# Mutating a helical minibinder against a putative cAMP-binding protein from Leptospira

The surface covered by the binder was a largely hydrophobic patch on a putative cAMP-binding protein from Leptospira, where the target's N-terminal helix, several strands and a later helical stretch came together. The binder, a 67-residue miniprotein, laid its third and fourth helices across it. All structures and outcomes here came from computational prediction, and real molecules may behave differently.

Target sequence, possibly one domain of the protein: MNVEHLRKYITEVRIDHFAQGTKVFSEGEDCNGKMYFVFSGLLQVYKRKATGEDQYVRDIKPGEFFGEMALVFPSPRAATIVAASEDTKVGTITKDIFLGMGKESPGFLSVILHSIINRLTAVEDTISEKQKELHILINGIHEKSSEGSNTESVTVSEENTQDSLPQEPVDETNKIEPSSKDATSEVQK

Starting binder: GKMDEVRKLVKEFAKNKDVEAFEKAAKLLKDDKENFYKLADELFDSLNIKEQKAALGVIFKVMYDLN

Predicted structure:
Amino acid sequence: MNVEHLRKYITEVRIDHFAQGTKVFSEGEDCNGKMYFVFSGLLQVYKRKATGEDQYVRDIKPGEFFGEMALVFPSPRAATIVAASEDTKVGTITKDIFLGMGKESPGFLSVILHSIINRLTAVEDTISEKQKELHILINGIHEKSSEGSNTESVTVSEENTQDSLPQEPVDETNKIEPSSKDATSEVQK
Amino acid sequence: GKMDEVRKLVKEFAKNKDVEAFEKAAKLLKDDKENFYKLADELFDSLNIKEQKAALGVIFKVMYDLN
């Protein structure tokens, strides 16, 4: 970890206090190349649904990092982050601090990389689960529209989910292996 | 002694992920930060990647509180 050599960079981290209900950043906002660390309190992640409503996604707890994608992949913020407690303190990690810490500590980079990979895996698992739910619904529609019995339509409907994809692909490249359900350990912290 | 208590608290953190134990150890070493950083580094290197994620967050928080 090389904690002694990280001290210089950690002392450069600015800490801000957020009152309960205050946004750290909003979905669609320019990321400005900053990531964050939760020192105390609680934050919550929200995303806007296609219907226009904001939906709760998950908590962010003390000791967790967020917004780290902005340091590597500049894009608008993917979610809204809101302080959900009165004692919420958040540290700002600029690109220079991040690069300096990464230079001194490959262990720090390994933790950040592992965090990003776990988030990606959790998204892939969610997409796979939604595809299964859609497949069940489509099979139910085809079964009800069948006149004789469910044997005439149901037996071919296994593939219907793929044929009716208005929803999005997983990521595409491919097949998603259902064996990735262990992402449940990353859902809540 | 003081260092015996610190080692006990660090072991409690490693075993139970008791953040308060680690924070207590840091407070006992508030005037001896080099020994705290050394213990934090040894602890971190002994953990697997999932445990290192939790330990990094606590180490970062504690180092801020010490400064």

The binder's third helix lay against the target's Met1, Val3 and Arg7, while its fourth ran from the target's Val111 past Phe65 and Phe37 to Ile15. Each variant was built on the incumbent, the best design up to that point, and compared with it.

## K53R + F60N

Predicted binding was weaker with K53R + F60N, and the starting design remained the incumbent. In the binder's fourth helix, Lys53 had touched the target's Val111, and Phe60 had nestled among Ile10, Phe37, Phe65 and Met101. The variant could not be placed reliably, so its contacts were unknown. A small polar amide would be a poor substitute for a ring in such greasy surroundings.

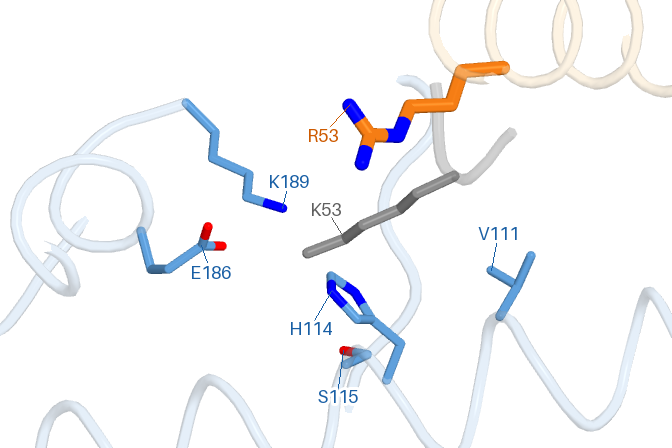
K53R overlaid on the incumbent's pose near the target's Val111, His114 and Ser115, with the old side chain gray, the new one orange and target residues blue. The close-ups each come from a single predicted structure, whose polar contacts are dashed; a bond that most other predictions lack is treated as absent in the text.

## Y37W + A40I + F60W

Y37W + A40I + F60W was predicted to destabilize the complex. Binder Tyr37 had covered the target's Val3, Glu4 and Arg7, and binder Ala40 had also met Val3. All three replacements added bulk, so crowding was plausible, but no trustworthy model of the complex emerged to show it.

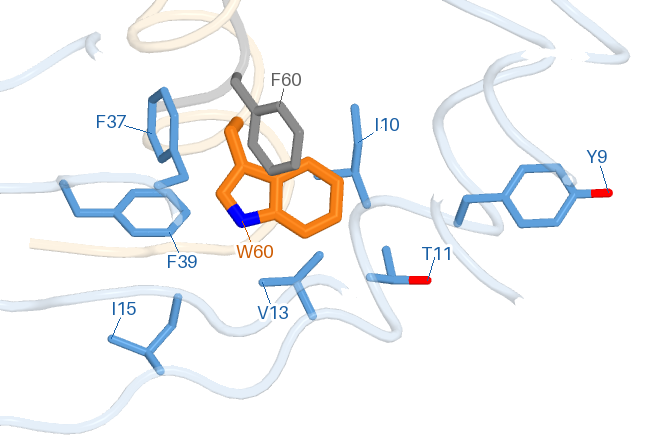
F60W superimposed on the incumbent's pose, with the target's Ile10, Phe37 and Phe39.

## V10T + Y37D + Y64R

With V10T + Y37D + Y64R, predicted affinity was much higher, and this variant became the incumbent. Binder Asp37 kept the tyrosine's contacts with the target's Val3 and Glu4 and formed a salt bridge with Arg7. Binder Arg64 retained the target's Ile15 and Phe39, reached Ile10 and Thr11, and hydrogen-bonded to the backbone of Val13. Binder position 10, in the first helix, made no persistent contact before or after. Either new polar interaction could have helped, but their effects were not separated.

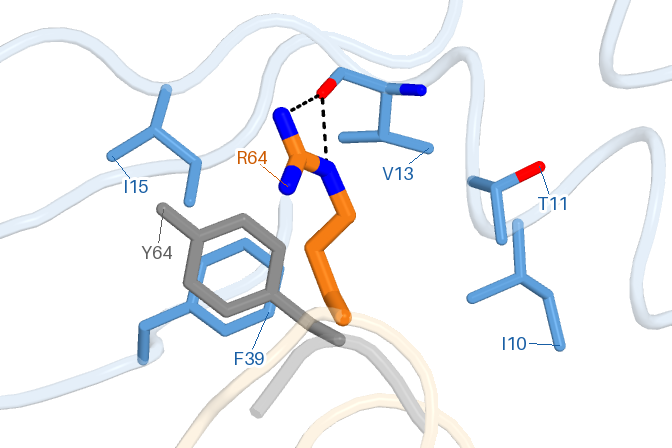
Y64R with the target's Ile10, Thr11, Val13, Ile15 and Phe39.

## K50D + L56E + I59G

K50D + L56E + I59G was predicted to weaken binding greatly and left no dependable pose. Binder Leu56 had rested against the target's Phe65, Phe108 and Val111, Ile59 had met target Val3, and Lys50 had only grazed target His114. Burying a carboxylate among hydrophobic groups is costly, and glycine both removes a side chain and loosens a helix, so either might explain the loss.

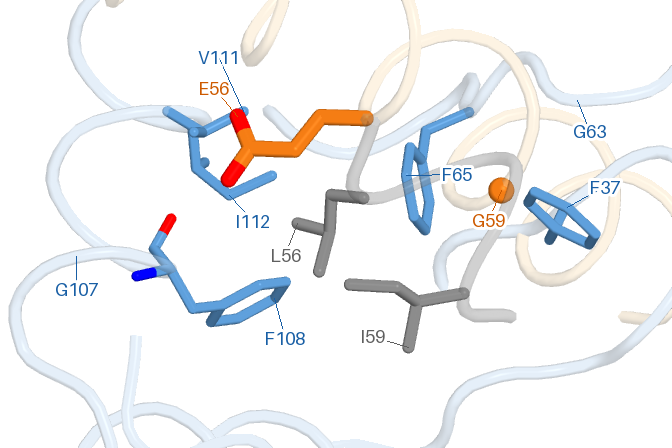
L56E and I59G laid onto the incumbent's pose near the target's Phe65, Phe108 and Val111.

## F44S + G57E + R64Y

F44S + G57E + R64Y was predicted to be deleterious. In the third helix, binder Ser44 kept the target's Met1 but lost Val3. Binder Tyr64 still met the target's Ile10, Ile15 and Phe39, but gave up Thr11 and the hydrogen bond to Val13. Binder Glu57 reached the target's Phe37, Gly63 and Phe65, bonding to the Phe65 backbone. The binder also moved, bringing its Phe13 and Val19 against the target's loop around Pro62. With gains and losses mixed, the contacts singled out no cause.

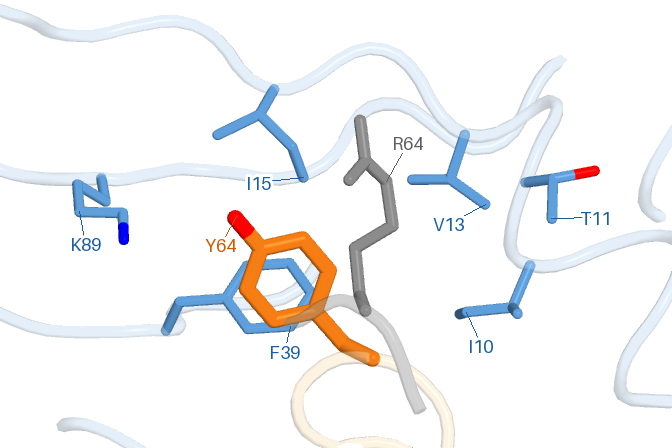
R64Y beside the target's Ile10, Val13, Ile15 and Phe39.

## K33W + F60Y

Predicted binding was far weaker for K33W + F60Y, and no convincing complex was obtained. Binder Lys33 had lain against the target's Arg7, while Phe60 had occupied a pocket lined by the target's Ile10, Phe37, Phe65, Ile93 and Met101. Tyrosine adds only a hydroxyl, but those side chains would offer it little hydrogen bonding.

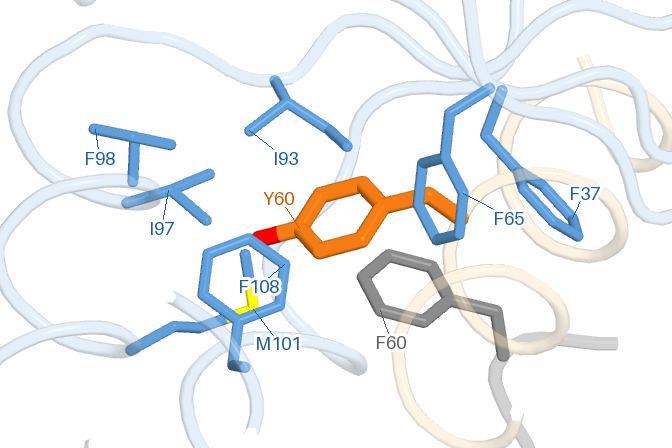
F60Y overlaid on the incumbent's pose among the target's Phe37, Phe65, Ile93 and Met101.

## F36Q + F60Y + L66M

F36Q + F60Y + L66M was predicted to destabilize the complex severely, again leaving the binder's placement uncertain. Binder Phe36 had contacted the target's Val3, and Leu66 the target's Phe39. The mutation shared with the previous variant cast suspicion on the hydroxyl of binder Tyr60, although making position 36 polar could also have hurt.

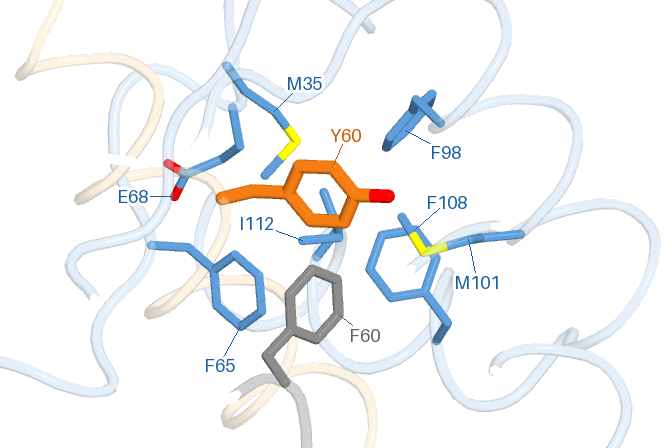
F60Y superimposed on the incumbent's pose, with the target's Phe65, Phe98, Met101 and Phe108.

## K50D + R64Y

K50D + R64Y was predicted to strengthen binding greatly and became the incumbent, carrying V10T and Y37D forward. Binder Asp50 only brushed the target's His114 and Asn118. The restored Tyr64 lay against the target's Ile10, Ile15 and Phe39 without arginine's backbone hydrogen bond, which was evidently dispensable. The binder settled differently, so that its Phe13, Lys17 and Val19 met the target's Gly63, Glu64 and Lys61, respectively.

This broader footprint may have supplied the gain. Each mutation had appeared earlier in a variant with weaker predicted binding, a reminder that a combination's outcome cannot be assigned to every member.

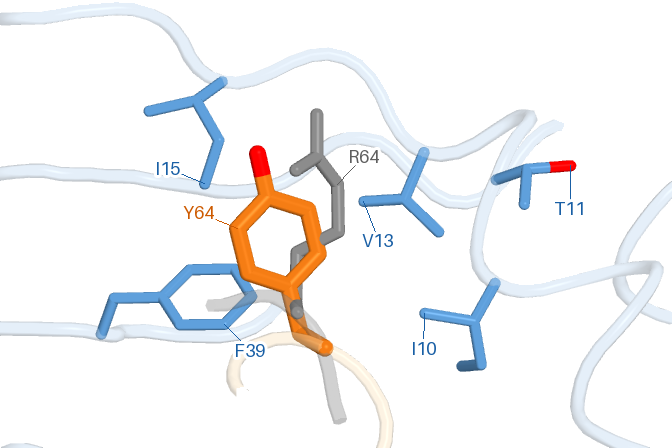
R64Y with the target's Ile10, Ile15 and Phe39.

## L56N + Y64E + N67Q

Predicted affinity was much lower with L56N + Y64E + N67Q. Binder Asn56 kept the target's Phe65 and Val111 but lost Met1 and Phe108, and binder Glu64 lost target Ile10. The terminal Gln67 made fuller contact with target Thr11. As the binder moved, its Lys17 left target Glu64 and its Lys53 lost a hydrogen bond to target Ser115. Polar groups at two hydrophobic sites probably outweighed the gain at the terminus.

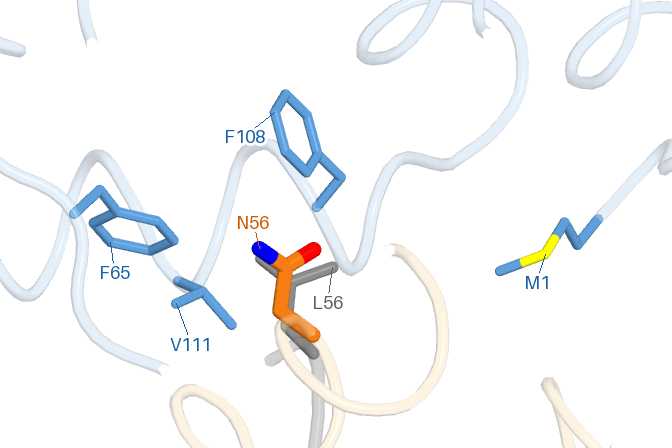
L56N near the target's Met1, Phe65, Phe108 and Val111.

## E51F + F60M + Y64W

E51F + F60M + Y64W was predicted to be strongly deleterious. Binder Met60 kept the target's Ile10, Phe37 and Phe65, but missed Phe39, Ile93 and Met101, all of which the incumbent's ring had reached. Binder Trp64 lost target Ile10, and position 51 made no lasting contact in either form. The binder's Phe13, Lys17 and Val19 also came away from the target. Hydrophobic character alone seemed insufficient without the matching shape.

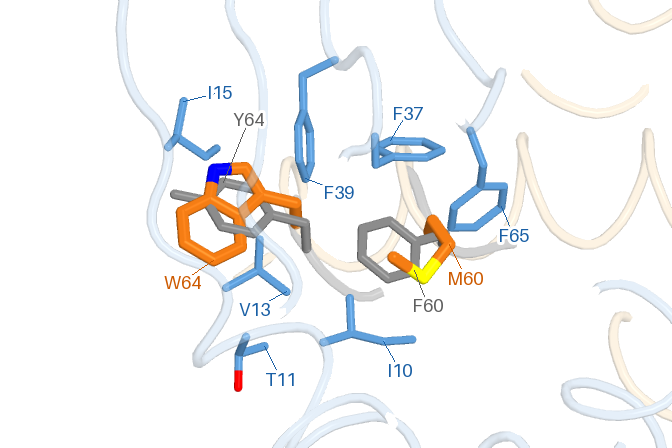
F60M and Y64W with the target's Ile10, Ile15, Phe37, Phe39 and Phe65.

## K53R + L56A

For K53R + L56A, predicted binding was much weaker. Binder Arg53 stayed on the target's Val111 but lost the hydrogen bond to Ser115. Binder Ala56 reached only the target's Met1, abandoning Phe65, Phe108 and Val111, which probably left a gap in the hydrophobic core of the interface. The binder was repositioned, and its Phe13, Lys17 and Val19 again disengaged.

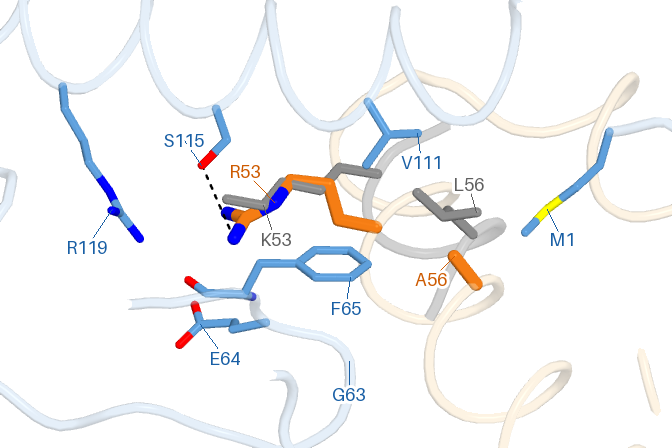
K53R and L56A beside the target's Met1, Phe65, Val111 and Ser115.

## K15F + A40I

K15F + A40I was predicted to weaken binding sharply. Binder Ile40 added the target's Met1 to the Val3 contact that alanine had made, but neighboring Asp41 lost its packing against Val3, and binder Lys17 parted from target Glu64. Binder position 15 stayed out of steady contact. The branched isoleucine may have crowded the target's N-terminus, though these modest changes did not clearly account for so large a drop.

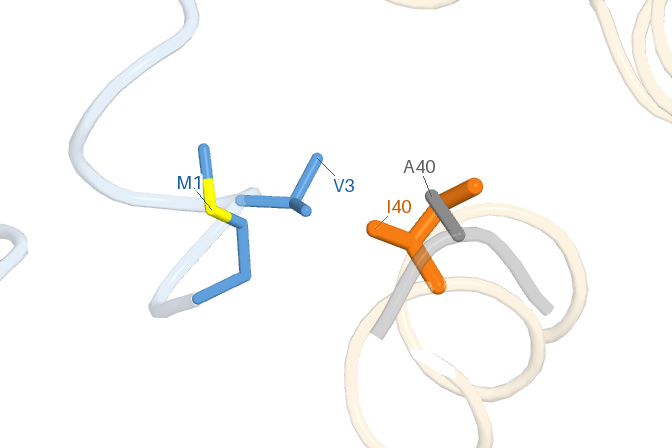
A40I next to the target's Met1 and Val3.

## F60W + L66A

F60W + L66A was predicted to destabilize the complex greatly. Binder Trp60 kept all of phenylalanine's partners and added the target's Val13, while Ala66 lost leucine's faint contact with target Arg7. However, the binder shifted, and its Phe13, Lys17 and Val19 lost their hold. The larger ring may have fitted only by displacing the binder, so extra local contact did not mean a better interface overall.

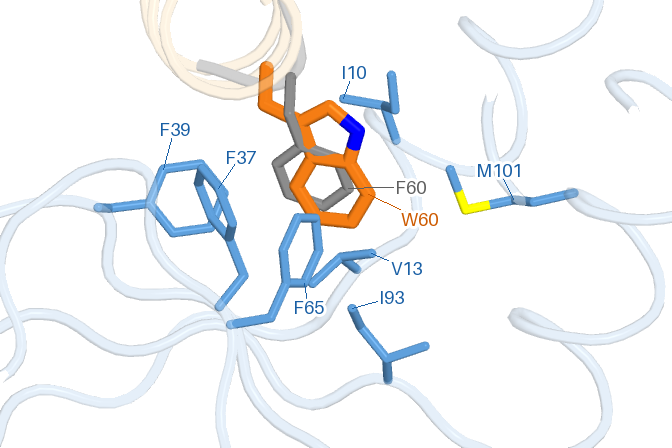
F60W among the target's Ile10, Val13, Phe37, Phe39, Phe65, Ile93 and Met101.

## D50V + F60M

Predicted affinity fell steeply with D50V + F60M. Binder Met60 once more failed to reach the target's Phe39, Ile93 and Met101, and Val50 skimmed only target His114. The binder's Phe13, Lys17 and Val19 detached as well. Both methionine variants lost the same pocket contacts, suggesting that a flexible chain filled this site less well than a flat ring.

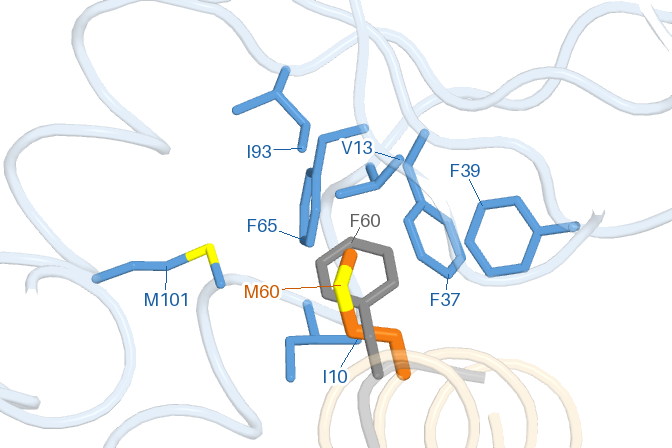
F60M with the target's Phe37, Phe39, Phe65, Ile93 and Met101.

## F22I + F36W + F60D

F22I + F36W + F60D was predicted to be highly deleterious, and the binder found no well-defined position. Its Phe22, in the second helix, had covered the target's Pro62 and Gly63, and its Phe36 had met target Val3. Putting a charge into the hydrophobic pocket of binder Phe60 was the likeliest cause, though the other mutations could have contributed.

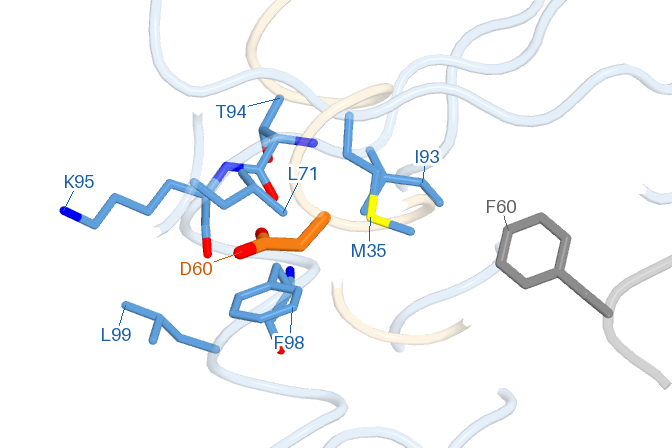
F60D laid onto the incumbent's pose near the target's Ile93 and Phe98.

## N16I + F44A

N16I + F44A was predicted to be roughly neutral, and the incumbent was kept. Binder Ala44 retained the target's Met1 but lost Gly107 and Val111, while Ile16, like the asparagine before it, only grazed target Lys61. Elsewhere, binder Lys53 gained a salt bridge with target Glu68, and binder Phe36 reached target Arg7. The ring at position 44 thus appeared expendable here, perhaps because these new contacts compensated.

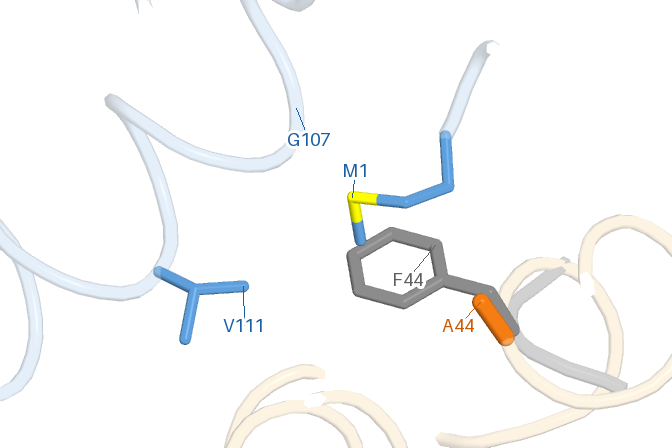
F44A with the target's Met1, Gly107 and Val111.

## D50S + L56V + G57H

With D50S + L56V + G57H, predicted binding was far weaker. Binder Val56 kept all of leucine's partners, and Ser50 lightly touched target His114. Binder His57 pressed against the target's Phe37, Gly63, Glu64 and Phe65, hydrogen-bonding to the Gly63 backbone, while binder Tyr64 lost target Ile10. The contacts did not readily explain the drop. Crowding at position 57, valine's poor helix propensity and the loss of binder Asp50 were all possible causes.

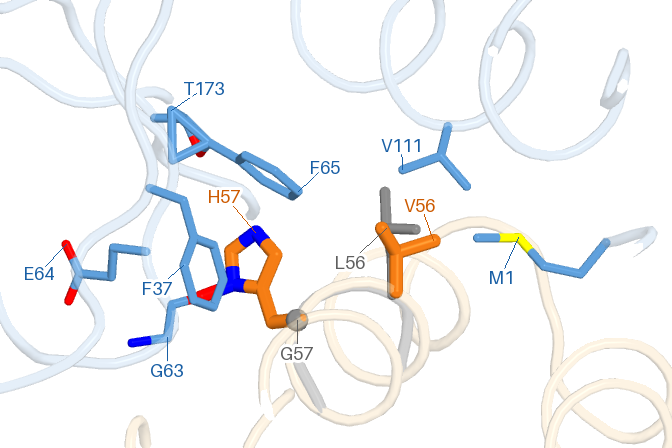
L56V and G57H near the target's Phe37, Gly63, Phe65 and Val111.

## D50K + K61R

D50K + K61R was predicted to weaken binding substantially. Binder Arg61 added the target's Phe39 to the existing Phe37 contact, and Lys50 brushed His114 but no longer Asn118 on the target. The binder moved, and its Phe13, Lys17 and Val19 let go. Reversing the charge at position 50 may have undone the incumbent's placement, although the arginine could not be ruled out.

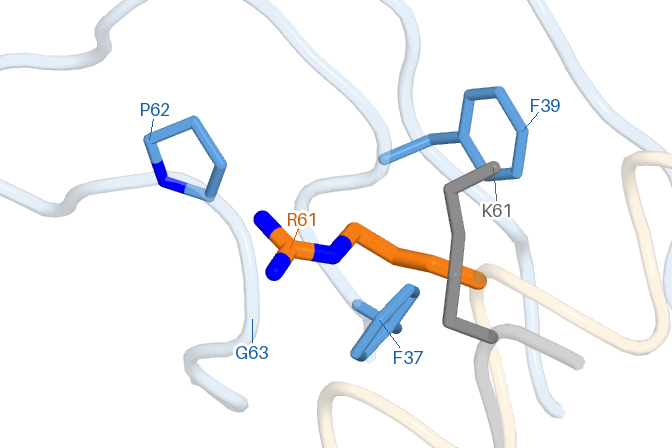
K61R beside the target's Phe37, Phe39, Pro62 and Gly63.

## The final design and what the target favored

The best design overall came from K50D + R64Y and differed from the start by V10T + Y37D + K50D. Its predicted binding was far stronger, and its interface was modelled with confidence.

Final binder: GKMDEVRKLTKEFAKNKDVEAFEKAAKLLKDDKENFDKLADELFDSLNIDEQKAALGVIFKVMYDLN

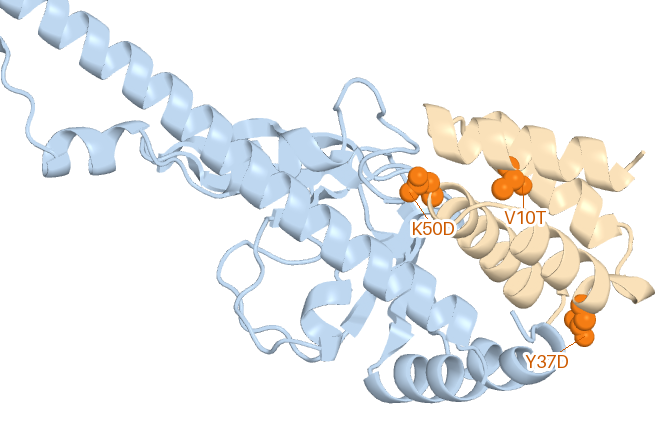
The final complex, with the target pale blue, the binder pale orange and side chains that differ from the start as orange spheres.

The predictions favored a closely fitted hydrophobic center on the binder's fourth helix: Phe60 in the pocket around the target's Phe37, Phe65 and Met101, and Leu56 against the target's Phe108 and Val111. Every variant replacing either fared worse, although each also carried other mutations. At binder position 64, tyrosine or arginine could span the target's Ile10, Ile15 and Phe39, whereas glutamate and tryptophan missed Ile10.

Around that center, the predictions favored binder Asp37 paired with target Arg7, a small Ala40 beside target Val3, and Lys53 reaching target Ser115. They also favored a placement that brought the binder's first two helices against the target from Lys61 to Glu64. Binder Asp50 accompanied that placement despite little direct contact, while position 44 tolerated alanine.

The changes to avoid, as far as these predictions showed, were polar, charged or differently sized side chains at binder positions 56 and 60, and probably added bulk at 40 and 57, even where it created new contacts.